An aspartate at the end of a β-strand marks the binding site on this target, a vWA domain-containing protein from Vulcanisaeta. The strand offers backbone hydrogen bonds to a partner, and a helix beside it presents hydrophobic side chains. All structures and effects were computed, by predicting each complex and rating its interface, rather than measured.

Target sequence: MLTRSRSNSKHVICVTDGRTVNSSMCIKEAVKLRRSGTTISTIAIGENSDDELLMRLSKIGGGLFIKISSIHDLGKALIMDKLHSI

Starting minibinder, 63 residues: SPVTWRIVMQFNIDDEAELERRKRQPRAFAEAMKRAGERIAGATMEYDPDERRLTFTIYGYSQ

This is the structural model for those sequences.
């Protein structure tokens, strides 16, 4: 049980530009993180991302789902997510 | 007050050319984190050849 030593992360941002993410493993991990007090946002990049999975992960994690067209917009997405966390 | 952030990215790798391309992505994400005002505390990269899965994790602090 490592809840104390790994609990310094308050917010996790999951980013992907593809559809090769294992959905069942991602759901299980999101539930574990949320139970430990961690919030989760997701950022989908481009046309090949699994938007439905990422939206579900953000709902489980209590954060935002943000869609951007290019990795060059990641900074703006991070700022948007940070403002929502206030 | 500072906020601790963790960015986790996972990719299923179909071939070696994709693996080599994805290995170079940490530079792009580090630049994005710096543009957002985050301070990079560390990063890890793990490749699981049995699952053909590449995982990047970047740890940061706000401010």

In the starting model, the binder's first strand paired with the target strand, with Thr4, Arg6 and Val8 forming backbone hydrogen bonds to target His11, Ile13 and Val15. Binder Trp5 lay against target His11, Ile7 against Ile13 and Leu78, and Met9 against Val15. From the binder's first helix, Arg22 formed a salt bridge with the target aspartate, Asp17, and Phe29 rested on target Ile71 and Leu74. Each mutant was made from, and compared with, the best design so far, called the incumbent.

## Mutant 1: Val8 to Thr

Changing binder Val8 to Thr was predicted to be deleterious. Val8 had paired through its backbone with target Ile13 and Val15, whereas the mutant could not be placed reliably on the target. Threonine has nearly the shape of valine but replaces a methyl group with a hydroxyl, which suggests that polarity was unwelcome in the middle of the paired strand.

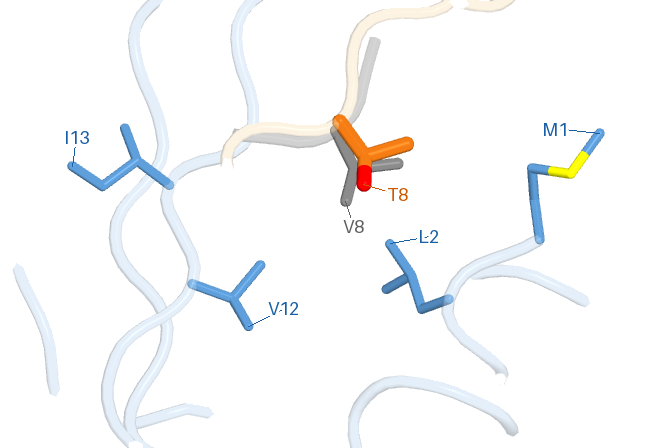
Binder Val8 (gray) to Thr (orange), with target Met1, Leu2, Val12 and Ile13 in blue. In every panel, a dashed line is a polar contact in that particular model; the description keeps to bonds found in a majority of the models.

## Mutant 2: Phe11 to Tyr and Ala28 to Tyr

With binder Phe11 and Ala28 both changed to Tyr, computed binding went down sharply. Phe11, in the first strand, had only grazed target Asp17, and Ala28, in the first helix, had made no consistent target contact. The mutant gave no dependable complex. Either the added hydroxyl at position 11 or the added bulk at 28 could have disturbed packing, but their effects could not be separated.

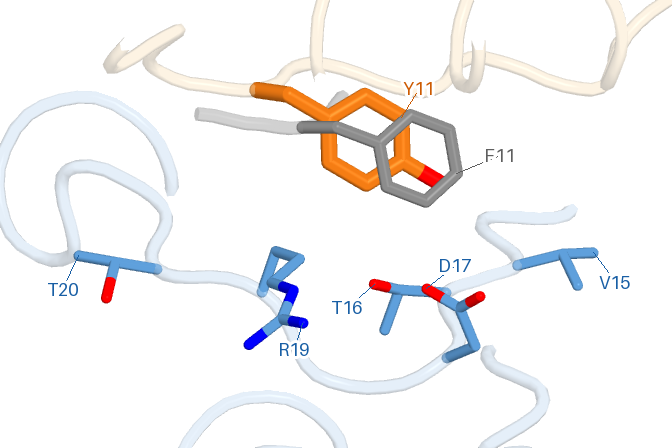
Binder Phe11 to Tyr, with target Val15, Thr16, Asp17, Arg19 and Thr20.

## Mutant 3: Trp5 to Arg

The change of binder Trp5 to Arg was predicted to be neutral. Arginine preserved the contact with target His11, reached Lys82 and formed a salt bridge with Asp81. Binder Ala36 and Gly37 also gained contacts with target Ile79 and Lys82, respectively. These additions may only have compensated for the lost aromatic ring, and Trp5 was retained.

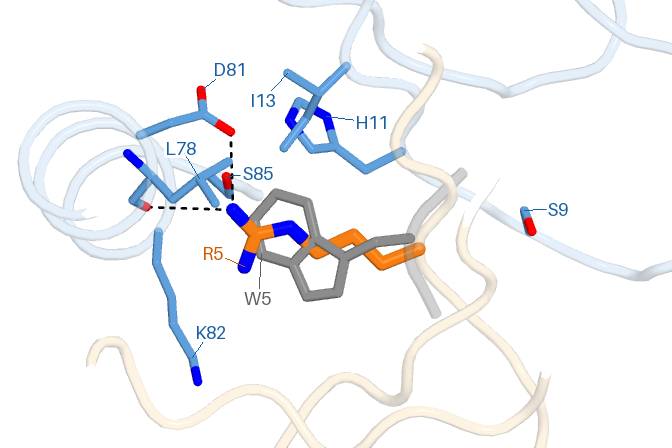
Binder Trp5 to Arg, with target residues including His11, Asp81 and Lys82.

## Mutant 4: Tyr61 to Ser

Changing binder Tyr61 to Ser left computed binding about the same. Neither side chain engaged the target steadily from this loop, although binder Thr4 gained a backbone hydrogen bond with target Lys10. The ring appeared dispensable, but its removal offered no advantage and was not carried forward.

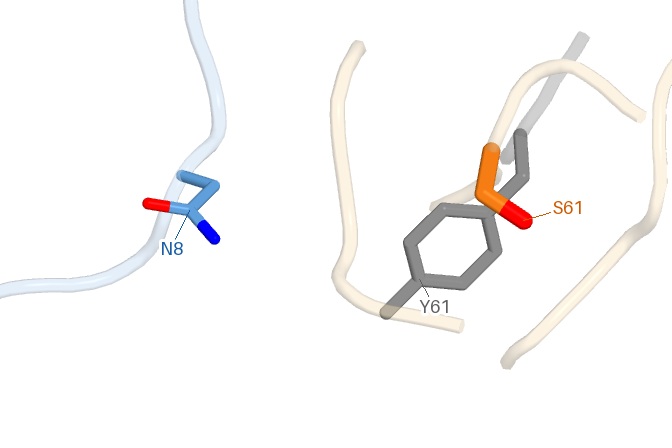
Binder Tyr61 to Ser, with target Asn8.

## Mutant 5: Glu38 to Gln

The mutant with binder Glu38 changed to Gln came out level with the incumbent in the prediction. Both loop residues merely brushed target Lys82, so the negative charge probably contributed little. Binder Thr4 switched its backbone pairing from target His11 to Lys10, Trp5 left target His11, and Gln10 met target Met1. The starting design remained the incumbent.

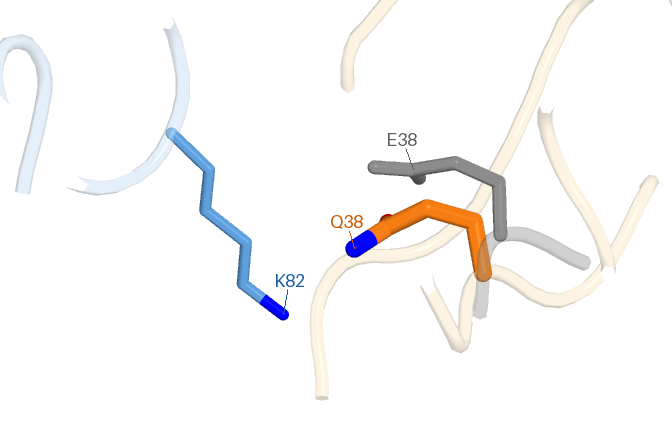
Binder Glu38 to Gln, with target Lys82.

## Mutant 6: Arg53 to Tyr

Binder Arg53 to Tyr was a neutral change by the model. Arginine, in the third strand, had no persistent target partner, whereas tyrosine lay against target Val21. This hydrophobic contact at the edge of the site apparently added little, and the change was set aside.

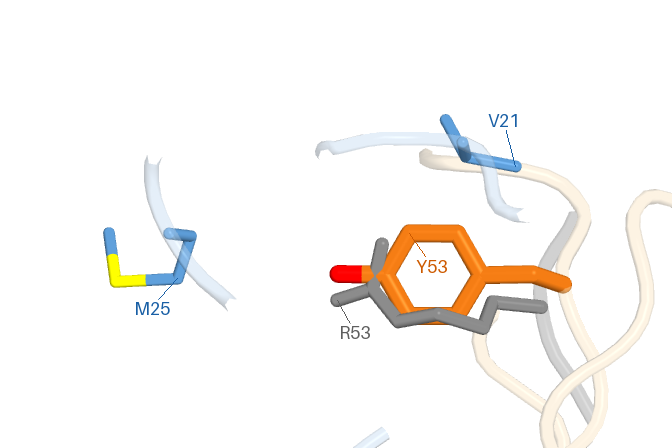
Binder Arg53 to Tyr, with target Val21 and Met25.

## Mutant 7: Ser62 to Asp

Changing binder Ser62 to Asp was predicted to be beneficial. Serine, in the C-terminal loop, had made only glancing contact with target Lys82. Aspartate instead formed a salt bridge with target Lys10, at the beginning of the paired strand, and this charge pairing plausibly accounted for the gain.

The binder also shifted. Its Val3 met target Lys10, and Thr4 exchanged its backbone bond with target His11 for hydrogen bonds with Ser9 and Lys10. Binder Trp5 drew back from target His11, and Phe29 left target Leu74 to lie against Leu78, Ile79 and Lys82. This mutant became the incumbent.

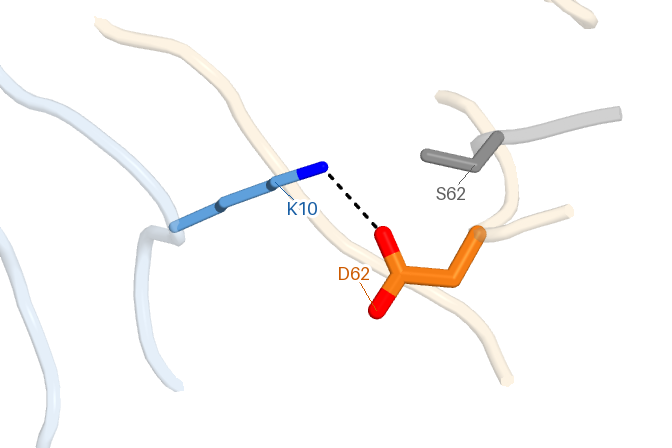
Binder Ser62 to Asp, with target Lys10 and the old binder laid onto the new pose.

## Mutant 8: Phe29 to Met

With binder Phe29 changed to Met, the design was expected to be a weaker binder. The ring had spanned Leu78, Ile79 and Lys82 of the target helix, whereas methionine, in a shifted complex, contacted Leu74. Binder Met33 reached target Leu78, but Gln25 lost its contact with target Leu74. A flexible chain may have covered this surface less well than a flat, nonpolar ring.

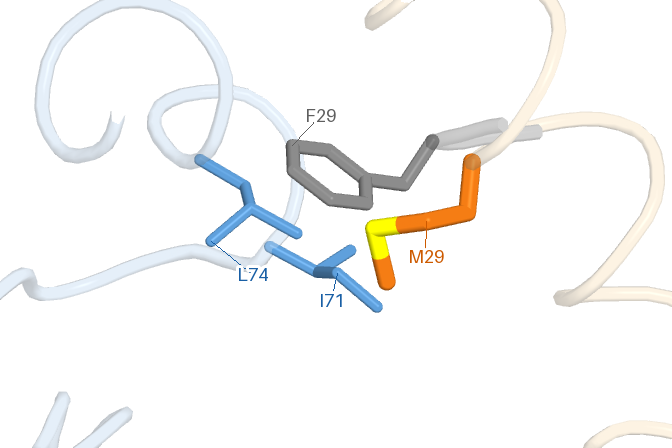
Binder Phe29 to Met, with target Ile71 and Leu74 and the old binder laid onto the new pose.

## Mutant 9: Ile7 to Trp

The change of binder Ile7 to Trp made the design far less likely to bind, by the model. Isoleucine had fitted against target Ile13 and Leu78, where strand and helix meet, and no trustworthy arrangement emerged for the mutant. The indole was probably too large for this space, and it also removed a β-branched residue well suited to a strand.

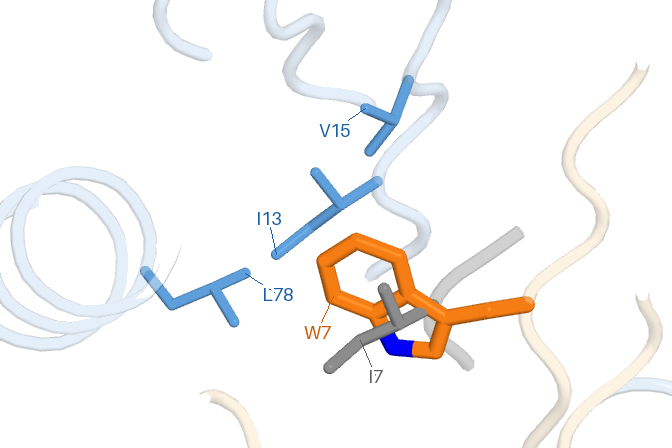
Binder Ile7 to Trp, with target Ile13, Val15 and Leu78.

## Mutant 10: Trp5 to Leu

Computed binding went down when binder Trp5 was changed to Leu. In the incumbent, tryptophan only skimmed target Lys10, His11 and Ile86, while leucine settled against His11 and Ile13. The binder moved, restoring the pairing of its Thr4 with target His11 but losing the Val3 contact with target Lys10 and the hydrogen bonds from Thr4 and Arg6 to target Ser9. Since leucine itself made closer contact, the local packing did not explain the decline.

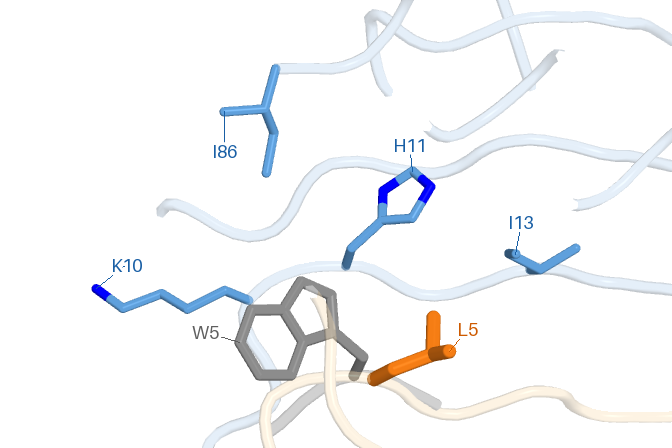
Binder Trp5 to Leu, with target Lys10, His11, Ile13 and Ile86.

## Mutant 11: Phe29 to Tyr

Binder Phe29 to Tyr came out behind in the prediction. The ring moved from target Leu78, Ile79 and Lys82 to Ile71 and Leu74. The repositioned binder gained backbone bonds with target His11 and Asp17 but lost contacts at Ser9 and Lys10. Together with the methionine result, this suggested that the target helix favored a side chain both aromatic and wholly nonpolar.

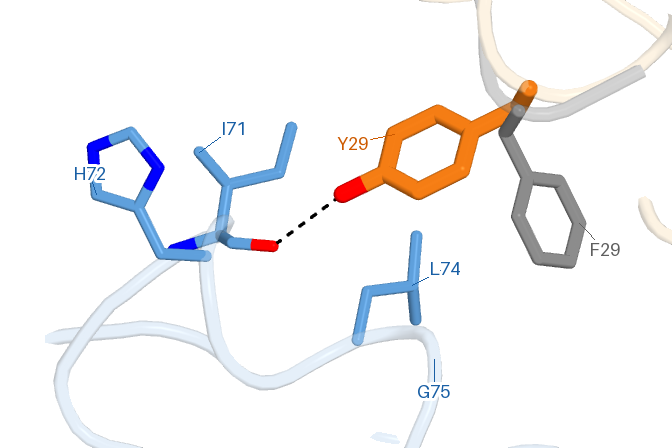
Binder Phe29 to Tyr, with target Ile71, His72, Leu74 and Gly75 and the old binder laid onto the new pose.

## Mutant 12: Phe11 to Trp

Changing binder Phe11 to Trp was predicted to be strongly deleterious. Phenylalanine had rested against target Asp17 in the incumbent, and the placement of the mutant was uncertain. There may have been little room for a larger ring at this end of the strand. Mutant 2 was consistent with that reading, although it carried a second change.

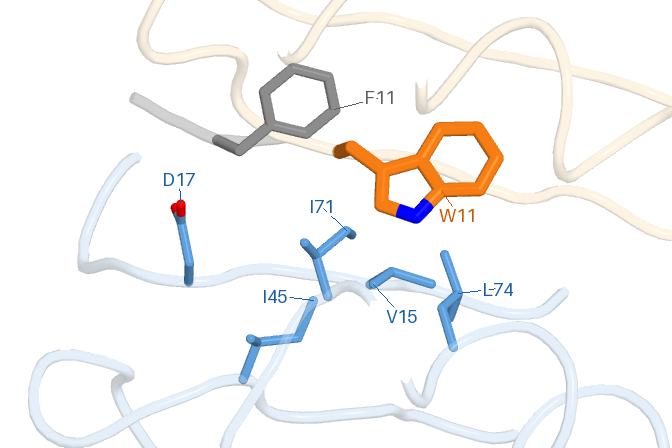
Binder Phe11 to Trp, laid onto the earlier design's pose, with target Val15, Asp17, Ile45, Ile71 and Leu74.

## Mutant 13: Val8 to Trp

With binder Val8 changed to Trp, the design was less likely to bind, by the model. The backbone bonds to target Ile13 and Val15 survived, and the indole added contact with Cys14. The binder shifted, however, bringing its Phe29 onto target Leu74 in place of Gln25 and giving up contacts at target Ser9 and Lys10. As threonine had also fallen behind, position 8 seemed to favor a side chain both compact and nonpolar.

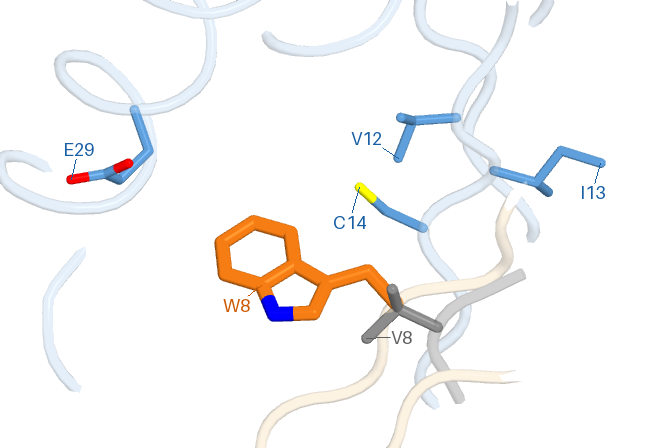
Binder Val8 to Trp, with target Val12, Ile13, Cys14 and Glu29.

## Mutant 14: Val8 to Ser and Gln25 to Pro

Combining binder Val8 to Ser with Gln25 to Pro put the mutant far behind in the prediction. Val8 had paired with the target strand, while Gln25 had hydrogen-bonded to the backbone of target Ile71 and Gly75 and touched Leu74. The mutant had no well-defined binding mode. Serine is polar and favors strands less than valine, and proline tends to break helices, so either or both could have been responsible.

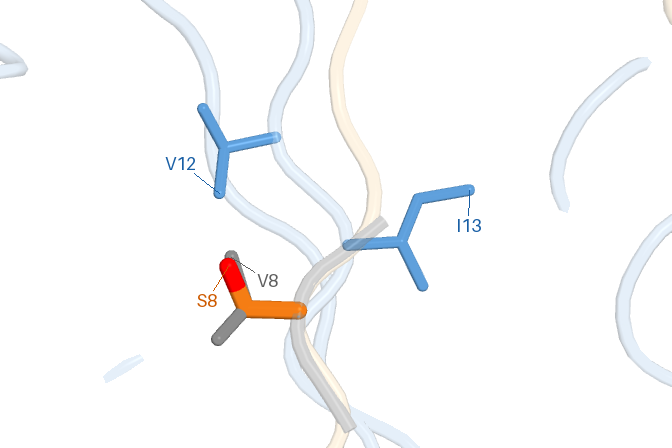
Binder Val8 to Ser, with target Val12 and Ile13.

## Mutant 15: Gln25 to Glu

Computed binding went up when binder Gln25 was changed to Glu. Glutamate lay against target Ile71, giving up the hydrogen bonds to the target backbone and the contact with Leu74. As the binder shifted, its Phe29 gained target Leu74 and Gly75, and Thr4 again paired with target His11. The new seating of the ring may have helped, but the contacts gave no clear cause.

Binder Val3, Thr4 and Glu38 lost contacts with target Lys10, Ser9 and Lys82, respectively. The Val3 and Thr4 losses had also accompanied deleterious changes, so they were unlikely to explain those outcomes alone. This mutant, carrying Glu25 and Asp62, became the incumbent.

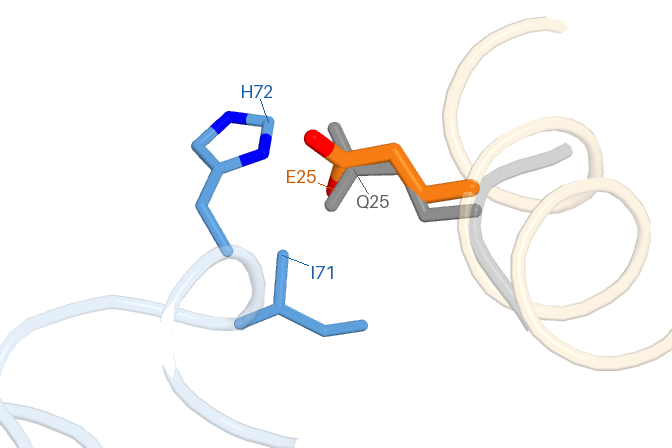
Binder Gln25 to Glu, with target Ile71 and His72 and the old binder laid onto the new pose.

## Mutant 16: Arg6 to Ile and Tyr61 to Glu

Changing binder Arg6 to Ile together with Tyr61 to Glu gave a design expected to be a stronger binder. Isoleucine kept the backbone bonds with target His11 and Ile13, although the arginine's hydrogen bond to Ser9 and contact with Val12 disappeared. Position 61 had no stable target contact before or after. Isoleucine may have steadied the strand, and the more negative overall charge may have suited the site's lysines, but neither change was tested alone. Both were kept.

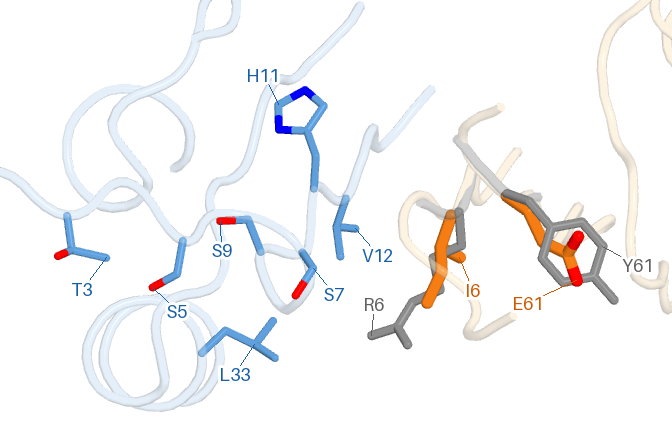
Binder Arg6 to Ile and Tyr61 to Glu, with target residues including Ser9, His11, Val12 and Leu33.

## The resulting design and the target's preferences

Mutant 16 was the best design overall and came out far ahead of the start in the prediction, with a confidently modelled interface. It carried Arg6 to Ile, Gln25 to Glu, Tyr61 to Glu and Ser62 to Asp.

Final sequence: SPVTWIIVMQFNIDDEAELERRKREPRAFAEAMKRAGERIAGATMEYDPDERRLTFTIYGEDQ

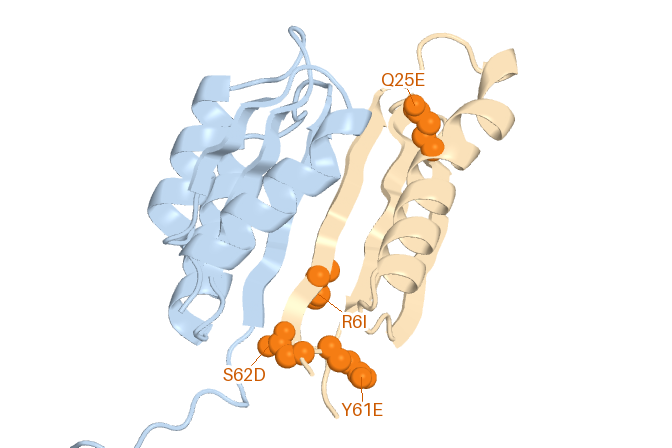
The final complex, with the target in pale blue, the binder in pale orange and the side chains that differ from the start as orange spheres.

The predictions favored a binder strand paired along the target from His11 to Asp17, through the backbones of binder Thr4, Ile6, Val8, Gln10 and Asn12. Nonpolar side chains tied this strand to both the target strand and its neighboring helix: binder Ile7 on target Ile13 and Leu78, Met9 on Val15 and Leu74, and Phe11 on Asp17 and Ile71. From the binder helix, Phe29 covered target Leu74, Gly75 and Leu78, while Arg22 supplied a positive partner for target Asp17.

Around this core, the predictions favored acidic residues at binder positions 25 and 62, although the Asp62 salt bridge was not among the final contacts, and Ile6 and Glu61 as a pair. They disfavored tryptophan at 7, 8 or 11, a polar residue at 8, leucine at 5, and methionine or tyrosine at 29. Extra peripheral contacts did not by themselves raise computed binding. The preferred binder kept compact, β-branched hydrophobic residues at 7 and 8 and plain phenyl rings at 11 and 29.